Antibody Fv designs against a Bacteroidales winged helix-turn-helix domain-containing protein

Target sequence: MEQVLIGQNAGIIWHILNGKKSVEVAHLKKESKLSEAEFWAAIGWLSKEDKLTFSTEKVGKKTVKTYSLKD

Starting Fv, with the heavy and light chains each numbered sequentially: VH: QVQLVQSGAEVKKPGASVKVSCKASGYTKTSNYFNWMRQAPGQGLEWMGWISSSKGELTYADKFQGRVTFTLDTSISTAYMELSRLRSDDTAVYYCARARKFAGIMIAFKWGQGTLVTVSS VL: DVVMTQSPLSLPVTLGQPASISCRSSQSLVASYGFQALHWYLQKPGQSPQLLIYLGFWELWGVPDRFSGSGSGTDFTLKISRVEAEDVGVYYCMQSLYEPFTFGQGTKLEIK

Predicted starting complex, target first:
């Protein structure tokens, strides 16, 4: 059950990212509607599966962190 | 967006071979699988197999095992499908498609325009 | 091989009315983590197939929200809430859990 939930939550994130170049982490978390713990567990699952590219960039004074899909 | 451009139509005699190319362009780094399908005139779709651009793995549908060969030229982002010992019932439009695999499930997101191969005696 | 059976095979619909297409598989399409390995494609006249819905219910970006997928296990449905002229074509379901991957026979949607 817990492992199934983590996988399903990873699917939600994968779907949100699918077809986009990148998504800011804060927006991704909000759009997923997952709790903090659920979100990072799902990110961990996708990262272990080598499905994510992480990037950091500055926009004005702010540092923007993004995820995008890789194969 | 990923674009897939296939080679032009071909007319072949029974017993010959055909090689169809599929060139990927645009934003390609999120899809590492080429799937091949075909569609006989007025008929449904038939899966022929896939090849992975990242690992060199491939699978042929059993029906085509021994007659089909998939290859890649990664330097020009082009996949190839060669079908040998052609028969009249191989007349079809041949499609390539770029796909992603998620949770072990292959999902074809973008298809090429198709290549008509006509086999006539 | 997994047999995919669509109904109806011919679907004349009045413009603006709903449409529903059924797809049944000969084996369960439930994969790891409960994902449904069932996808819907539309082939418009003279065009190659385009993906509408993957994993049973996920709409591809850019697909109108009038399209929805539902179902589980062996029984799946594609619904169009209000058919538009651009929806004309042949709809295929496809499974990609068991090799060889297989398609339904197609459902030809026409405006009557």
């Amino acid at each position: 059950m817990e492992q199934v939930l983590i996988g399903q939550n990873a699917g939600i994130i994968w779907h949100i990212l699918n077809g986009k170049k990148s998504v800011e982490v804060a927006h991704l978390k909000k759009e997923s509607k997952l709790s903090e713990a659920e979100f990072w567990a799902a990110i961990g699952w996708l990262s272990k599966e080598d499905k994510l590219t992480f990037s950091t960039e500055k926009v004005g004074k702010k540092t923007v962190k993004t995820y995008s899909l890789k194969d | 967006q990923v674009q897939l451009v296939q080679s032009g139509a071909e007319v072949k005699k029974p017993g010959a071979s055909v090689k169809v190319s599929c060139k990927a362009s645009g934003y390609t780094k999120t899809s590492n699988y080429f799937n091949w399908m075909r569609q006989a005139p007025g008929q449904g779709l038939e899966w022929m197999g896939w090849i992975s651009s990242s690992k060199g793995e491939l699978t042929y549908a059993d029906k085509f095992q021994g007659r089909v060969t998939f290859t890649l030229d990664t330097s020009i982002s082009t996949a190839y499908m060669e079908l040998s010992r052609l028969r009249s019932d191989d007349t079809a439009v041949y499609y390539c498609a770029r796909a992603r695999k998620f949770a072990g499930i292959m999902i074809a997101f973008k298809w090429g325009q198709g290549t008509l191969v006509t086999v006539s005696s | 091989d997994v047999v995919m059976t669509q109904s109806p095979l011919s679907l004349p619909v009045t413009l603006g009315q709903p449409a529903s297409i059924s797809c049944r598989s000969s084996q369960s399409l439930v994969a790891s983590y409960g994902f449904q390995a069932l996808h819907w494609y539309l082939q418009k006249p003279g065009q190659s197939p385009q993906l509408l819905i993957y994993l049973g219910f996920w709409e591809l970006w850019g697909v109108p929200d009038r399209f929805s997928g539902s179902g589980s296990g062996t029984d799946f449905t594609l619904k169009i809430s209000r058919v538009e002229a651009e929806d004309v074509g042949v709809y295929y379901c496809m499974q990609s859990l068991y090799e060889p991957f297989t398609f339904g026979q197609g459902t030809k949607l026409e405006i009557k």

All structures and binding outcomes described here were computed predictions, not measurements.

Mutant 1. The heavy R100N + light Y33F variant was predicted to engage the target less strongly than the starting design, which remained the baseline. In CDR-H3, heavy R100 had rested against target W14 and hydrogen-bonded to N18. The shorter asparagine kept only the W14 contact. In CDR-L1, light F33 still lay against target Q3, G7 and W45 and kept a backbone hydrogen bond to Q8, but it lost the V4 contact and, lacking a hydroxyl, the hydrogen bond to W45. Heavy T30 gained a contact with target L69. The missing hydrogen bonds may explain the decline, though the cost could not be divided between the swaps.

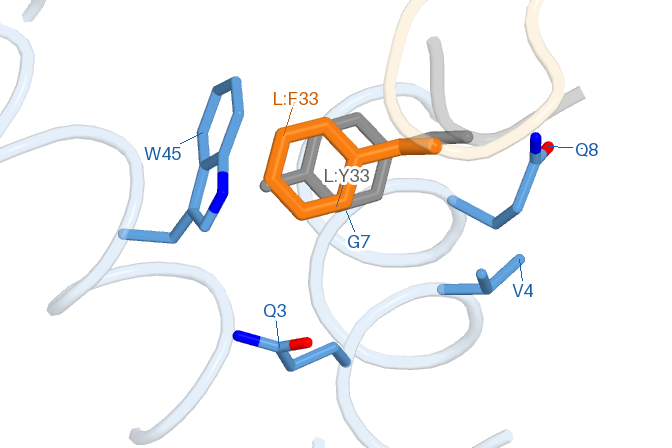
Light Y33F is shown with the old side chain in gray, the new one in orange and target Q3, V4, G7, Q8 and W45 in blue. Only one of the repeated predictions is pictured each time, with dashes for its possible hydrogen bonds; the text counts only contacts that most of the models share.

Mutant 2. The binder bearing heavy N32S + heavy K101E + light W58F + light E59G was modelled as engaging the target about as tightly as the baseline. Heavy E101, in CDR-H3, kept the backbone hydrogen bond to target K51 and added a salt bridge, replacing a like-charged pair with an attractive one. However, heavy S32, in CDR-H1, lost the asparagine's hydrogen bond to target D71, and the smaller ring of light F58, in CDR-L2, held target H15 but not I12. Heavy F109 also lost its contacts with target W14 and N18, while light position 59 only grazed target H15 either way. Gains and losses may have cancelled, and none of the swaps was kept.

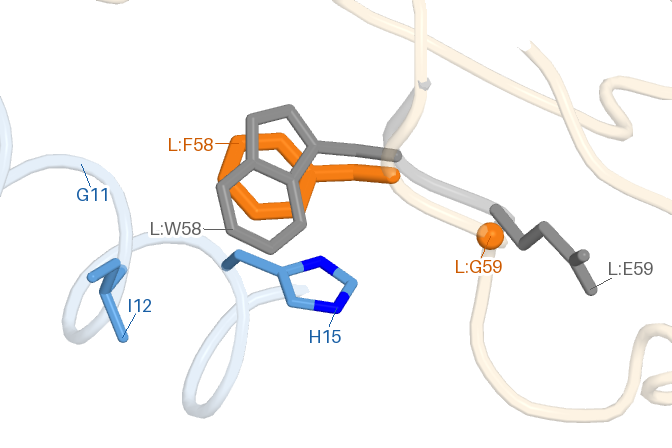
Light W58F + light E59G are shown with target G11, I12 and H15.

Mutant 3. Against the baseline, heavy F102E + light Y33N lost heavily on predicted binding and was dropped. Heavy F102, in CDR-H3, had nestled against target G11, W14 and W45, and light Y33 had covered the neighbouring patch of target Q3, V4, G7 and W45. Glycines leave a helix surface open for flat rings to approach closely, so trading both rings for smaller polar groups probably removed important packing. The mutant could not be placed reliably on the target, leaving its contacts unknown.

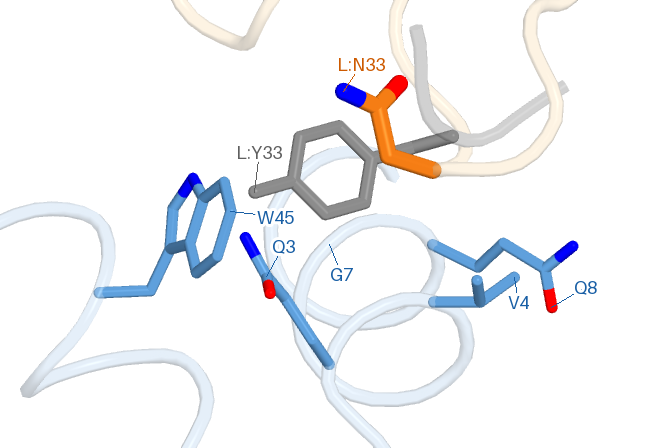
Light Y33N is shown with target Q3, V4, G7, Q8 and W45.

Mutant 4. Light Y54H left the Fv a much weaker predicted binder, and the baseline stood. Although a framework residue, light Y54 had lain against target W14 and H15 and hydrogen-bonded to H15 and N18. With histidine there, no dependable binding geometry emerged. Histidine is also aromatic and polar, but its shorter reach probably could not reproduce the tyrosine's combination of packing and hydrogen bonding.

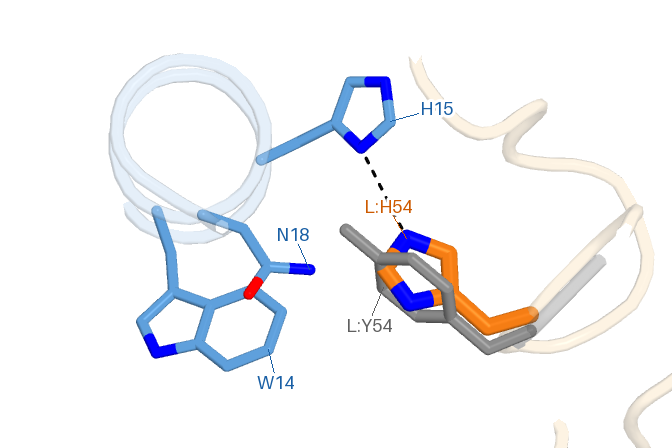
Light Y54H is shown with target W14, H15 and N18.

Mutant 5. The light Y54A + light W61Y variant was predicted to engage the target far less strongly than the baseline and was discarded. Its position on the target was uncertain. Alanine removed both the ring and the hydroxyl that light Y54 had presented to target W14, H15 and N18, whereas light W61, in CDR-L2, had made no consistent contact. The tyrosine swap was therefore the likelier cause, although it was not isolated here.

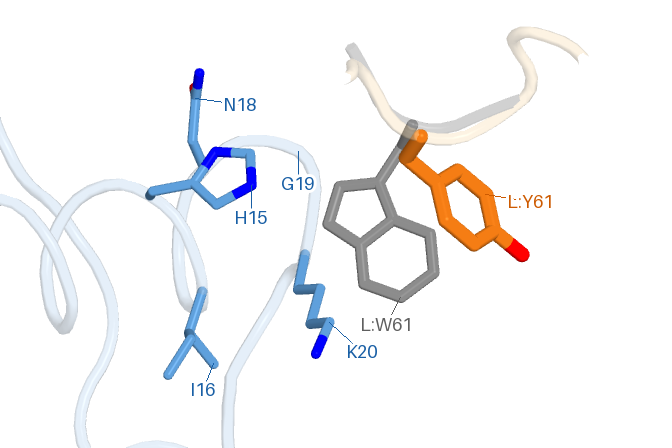
Light W61Y is shown near target H15, I16, N18, G19 and K20, with the mutant laid onto the earlier design's pose.

Mutant 6. The binder bearing heavy S31G + heavy K101R + heavy F102L + light Y54W was modelled as engaging the target far less tightly than the baseline, which stayed in place. No trustworthy arrangement of the complex was found. Heavy S31 had only brushed target D71, and heavy K101 had bonded to target K51 through the backbone, which arginine could also do in principle. The other swaps looked more disruptive. Leucine removed the flat ring that had met target G11, W14 and W45, and tryptophan put extra bulk and no hydroxyl where tyrosine had bonded to target H15 and N18.

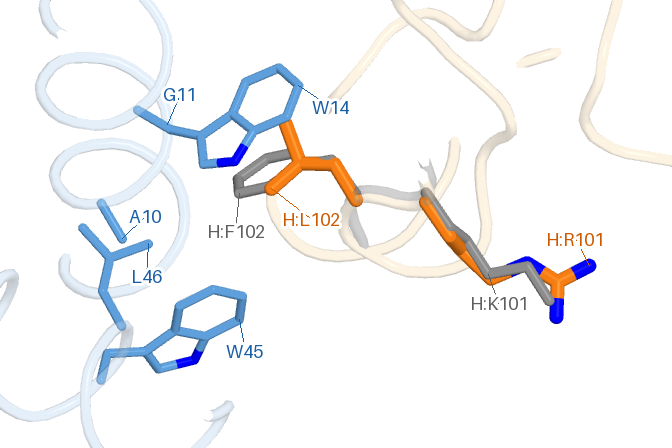
Heavy F102L + heavy K101R are shown with target A10, G11, W14, W45 and L46, with the mutant superimposed on the earlier design's pose.

Mutant 7. Against the baseline, heavy T30A + heavy S31R + heavy F109Y + light F35D lost by a wide margin on predicted binding and was set aside. Heavy T30 and S31 had been at the fringe, near target D71, and heavy F109 had leaned on target W14 and N18. Light F35, in CDR-L1, had covered target G7 and G11, where an aspartate would find no positive side chain to offset the cost of burying its charge. That was a plausible cause, but the combined swaps and an unresolved binding mode prevented a firm assignment.

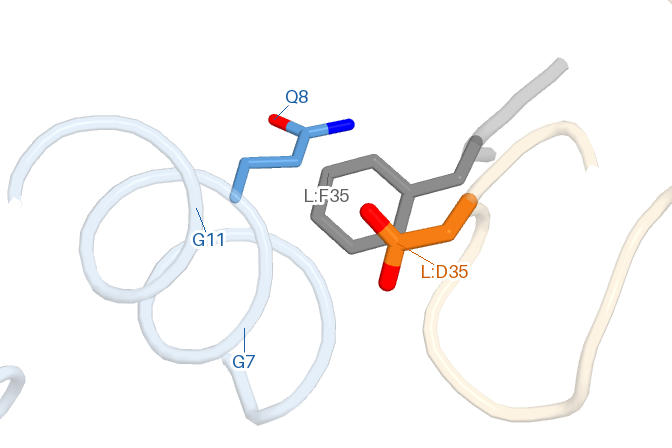
Light F35D is shown with target G7, Q8 and G11.

Mutant 8. Heavy K29Q + heavy N32R + heavy F102I + light Y54G made the Fv a far weaker binder in the prediction, so the baseline was retained. In CDR-H1, heavy K29 had skimmed target D71 and heavy N32 had hydrogen-bonded to it. Isoleucine kept heavy position 102 hydrophobic but offered a branched shape in place of a ring, and glycine removed the whole side chain of light Y54. Losing both aromatics around target W14 may have been decisive, though the model was too uncertain to show new contacts.

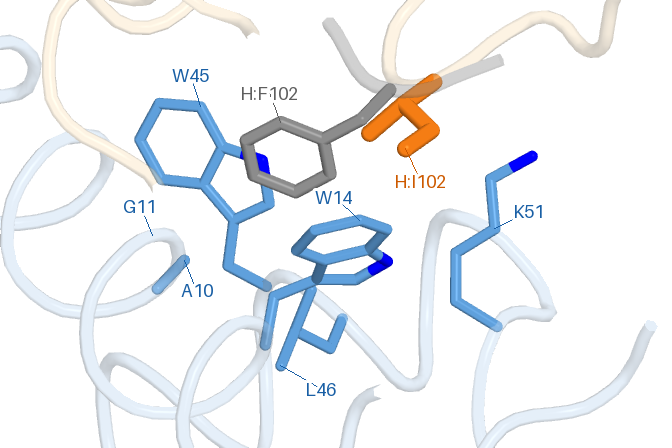
Heavy F102I is shown with target A10, G11, W14, W45, L46 and K51.

Mutant 9. The light Y33Q variant was predicted to engage the target less strongly than the baseline and was not kept. Glutamine preserved the backbone hydrogen bond to target Q8, but lost the packing against Q3, V4, G7 and W45 and the hydrogen bond to W45. This single swap suggested that the tyrosine side chain itself mattered, and that a flexible amide could not cover the same surface.

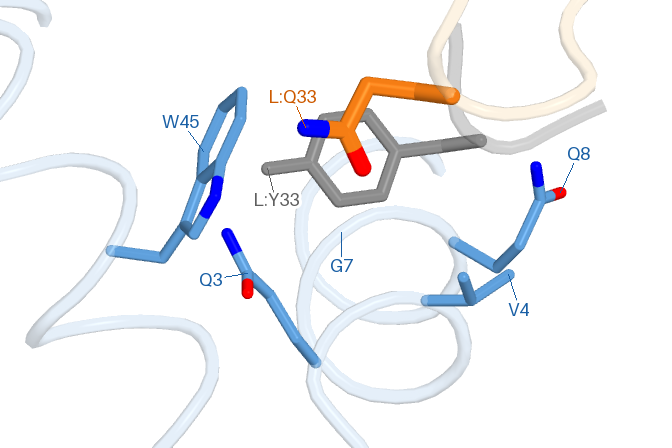
Light Y33Q is shown with target Q3, V4, G7, Q8 and W45.

Mutant 10. The binder bearing light Y54F was computed to engage the target less tightly than the baseline, which again stood. The swap removed only the hydroxyl, and the decline was smaller than with histidine, yet the Fv still could not be positioned with confidence. The tyrosine's hydrogen bonds to target H15 and N18 therefore probably mattered, while the milder loss suggested that the six-membered ring had value of its own.

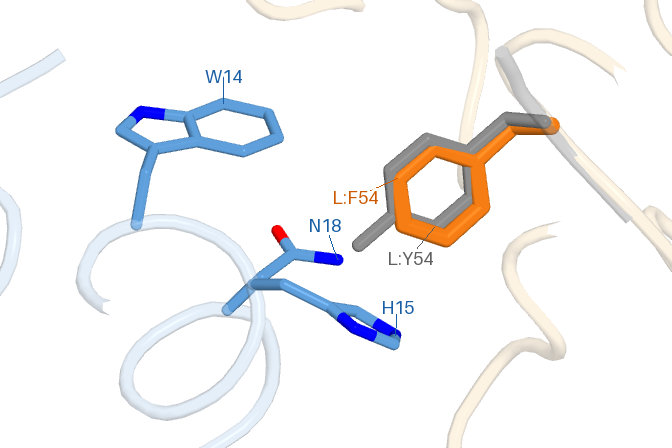
Light Y54F is shown with target W14, H15 and N18.

Mutant 11. Against the baseline, heavy R100K won by a wide margin on predicted binding and became the new baseline. Lysine kept the arginine's contact with target W14 and its hydrogen bond to N18, and added a contact with D71. Its slimmer, flexible chain may have fitted better between these residues while holding a positive charge near the acidic D71, although no salt bridge was seen. The asparagine in mutant 1 had lost the bond to target N18, consistent with a need for length here.

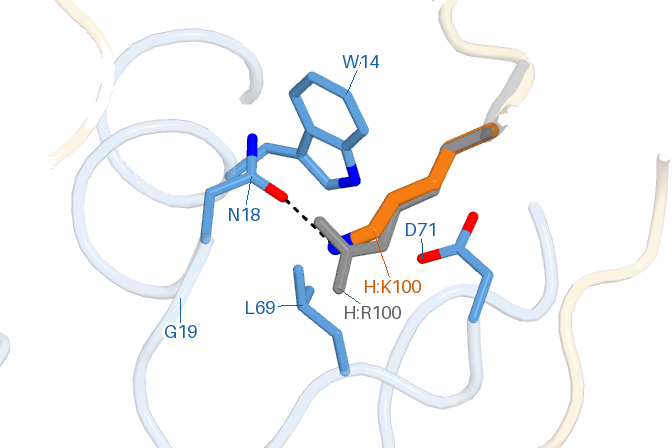
Heavy R100K is shown with target W14, N18, G19, L69 and D71.

Mutant 12. Heavy F109Q + light F57K left the Fv a stronger predicted binder, and both swaps joined the baseline. In CDR-H3, heavy position 109 exchanged ring packing against target W14 and N18 for a hydrogen bond to N18, a natural pairing of amides. In CDR-L2, light F57 had made no lasting contact, and the lysine only just reached target Q8. Light W61 also settled against target K20. Either the new hydrogen bond or that added packing could have helped, and neither swap was tested alone.

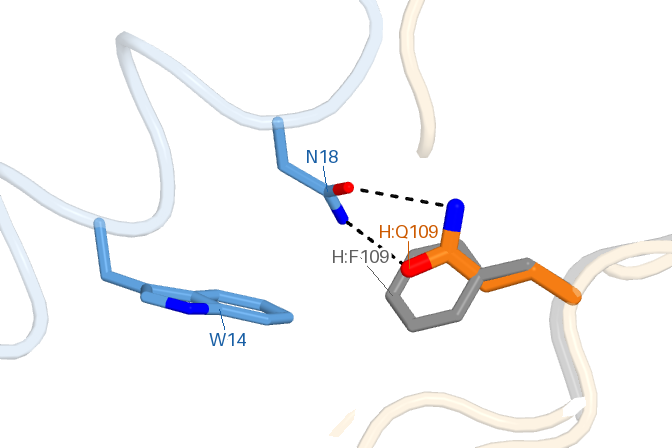
Heavy F109Q is shown with target W14 and N18.

Mutant 13. The heavy S31Y + heavy K101E + light G34N + light E59G variant was predicted to engage the target more strongly than the baseline, and all its swaps were carried forward. Heavy E101 again added a salt bridge to its backbone hydrogen bond with target K51. The other positions stayed peripheral, with heavy Y31 near target D50, K70 and D71, light N34 near target V4 and Q8, and light G59 near target H15. Light Y33 recovered the hydrogen bond to target W45 seen in the starting design. The salt bridge was an attractive but unproven explanation, and in mutant 2 its benefit may have been masked by losses elsewhere.

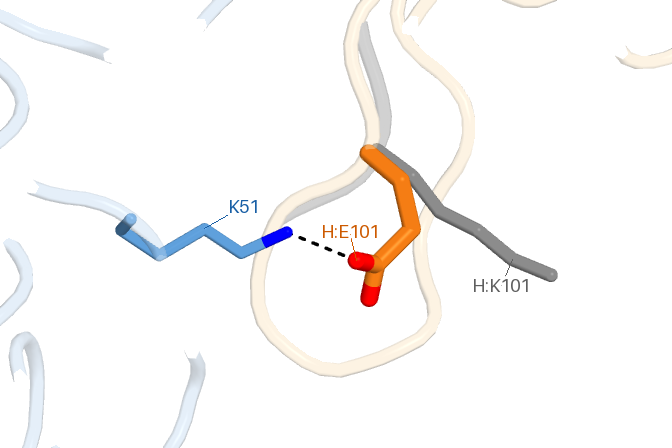
Heavy K101E is shown with target K51.

Mutant 14. The binder bearing heavy R98L + heavy E101L was modelled as engaging the target far less tightly than the baseline and was rejected. In the baseline, heavy R98 of CDR-H3 lay against target D71 and formed a salt bridge with it, whereas leucine made no stable contact. Heavy L101 retained the backbone hydrogen bond to target K51 but could not pair with its charge. The loss of these salt bridges probably drove the decline, in unknown shares.

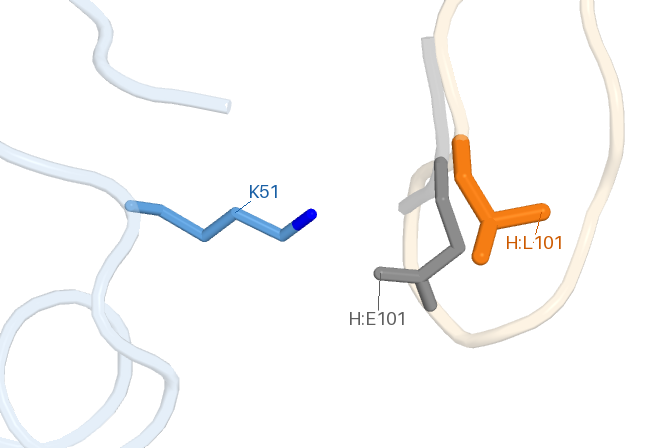
Heavy E101L is shown with target K51.

Mutant 15. Against the baseline, heavy R98H + heavy E101Y + light N34F + light W58N lost badly on predicted binding and was not adopted. Heavy H98 scarcely reached target D71 and heavy Y101 kept only the backbone bond to target K51, so the salt bridges were again absent. Light W58 had spanned target G11, I12 and H15, but the small asparagine met only H15. Light F34 gained packing against target V4, apparently too little to compensate.

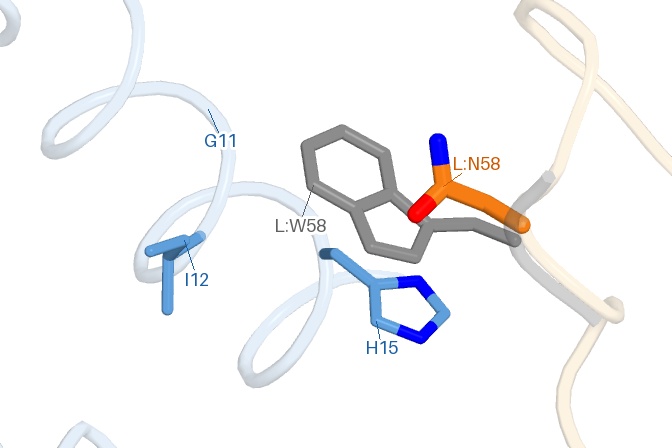
Light W58N is shown with target G11, I12 and H15.

Mutant 16. Heavy R98Q + light Y33M + light N34Y + light Y54W left the Fv a much weaker predicted binder, and the baseline was unchanged. The complex was too uncertain for its contacts to be read. Neutral glutamine could not replace the salt bridge to target D71, methionine lacked the ring and hydroxyl that had met target W45, and tryptophan replaced the tyrosine bonded to target H15 and N18. Any of these could have contributed, whereas light N34 had made only marginal contact.

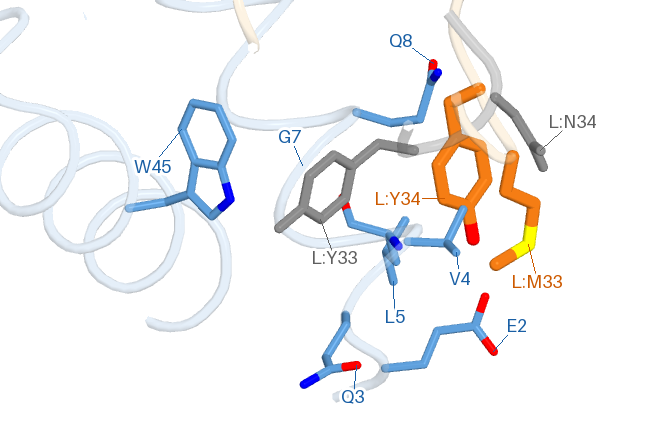
Light Y33M + light N34Y are shown with target E2, Q3, V4, L5, G7, Q8 and W45, with the mutant laid onto the earlier design's pose.

The best design overall was mutant 13, which was predicted to bind far more strongly than the starting Fv and had a confidently modelled interface. It carried heavy S31Y + R100K + K101E + F109Q and light G34N + F57K + E59G.

Final Fv: VH: QVQLVQSGAEVKKPGASVKVSCKASGYTKTYNYFNWMRQAPGQGLEWMGWISSSKGELTYADKFQGRVTFTLDTSISTAYMELSRLRSDDTAVYYCARAKEFAGIMIAQKWGQGTLVTVSS VL: DVVMTQSPLSLPVTLGQPASISCRSSQSLVASYNFQALHWYLQKPGQSPQLLIYLGKWGLWGVPDRFSGSGSGTDFTLKISRVEAEDVGVYYCMQSLYEPFTFGQGTKLEIK

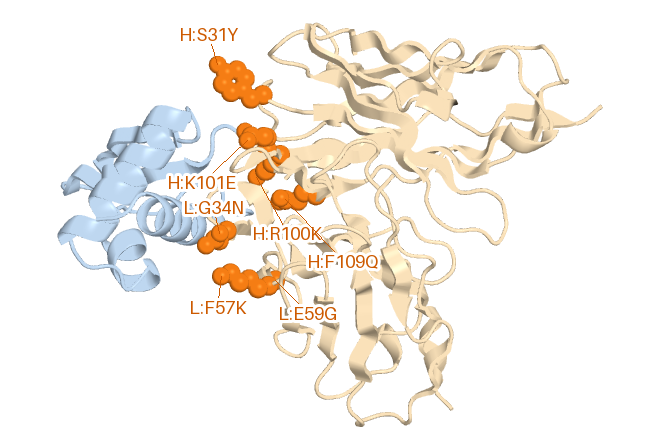
The whole final complex is shown with the target in pale blue, the binder in pale orange and the side chains that differ from the start as orange spheres.

The predictions favored aromatic cover for the target's helical face around G7, G11, W14, H15 and W45, supplied by heavy F102 and light Y33, F35, Y54 and W58. Single swaps supported tyrosine at light 33 and 54, where it both packed and hydrogen-bonded. The evidence for the other rings came from their contacts and from combined swaps.

Around that patch, the predictions favored long polar side chains and complementary charges. Lysine at heavy 100, beside target W14, N18 and D71, was the only gain isolated to one swap. Glutamine at heavy 109 for target N18, glutamate at heavy 101 for target K51 and arginine at heavy 98 for target D71 were supported only in combination. The changes to avoid were replacing light Y54, even with another aromatic, putting small polar or acidic groups in place of the rings over the target's glycines, and removing the charges at heavy 98 and 101 together.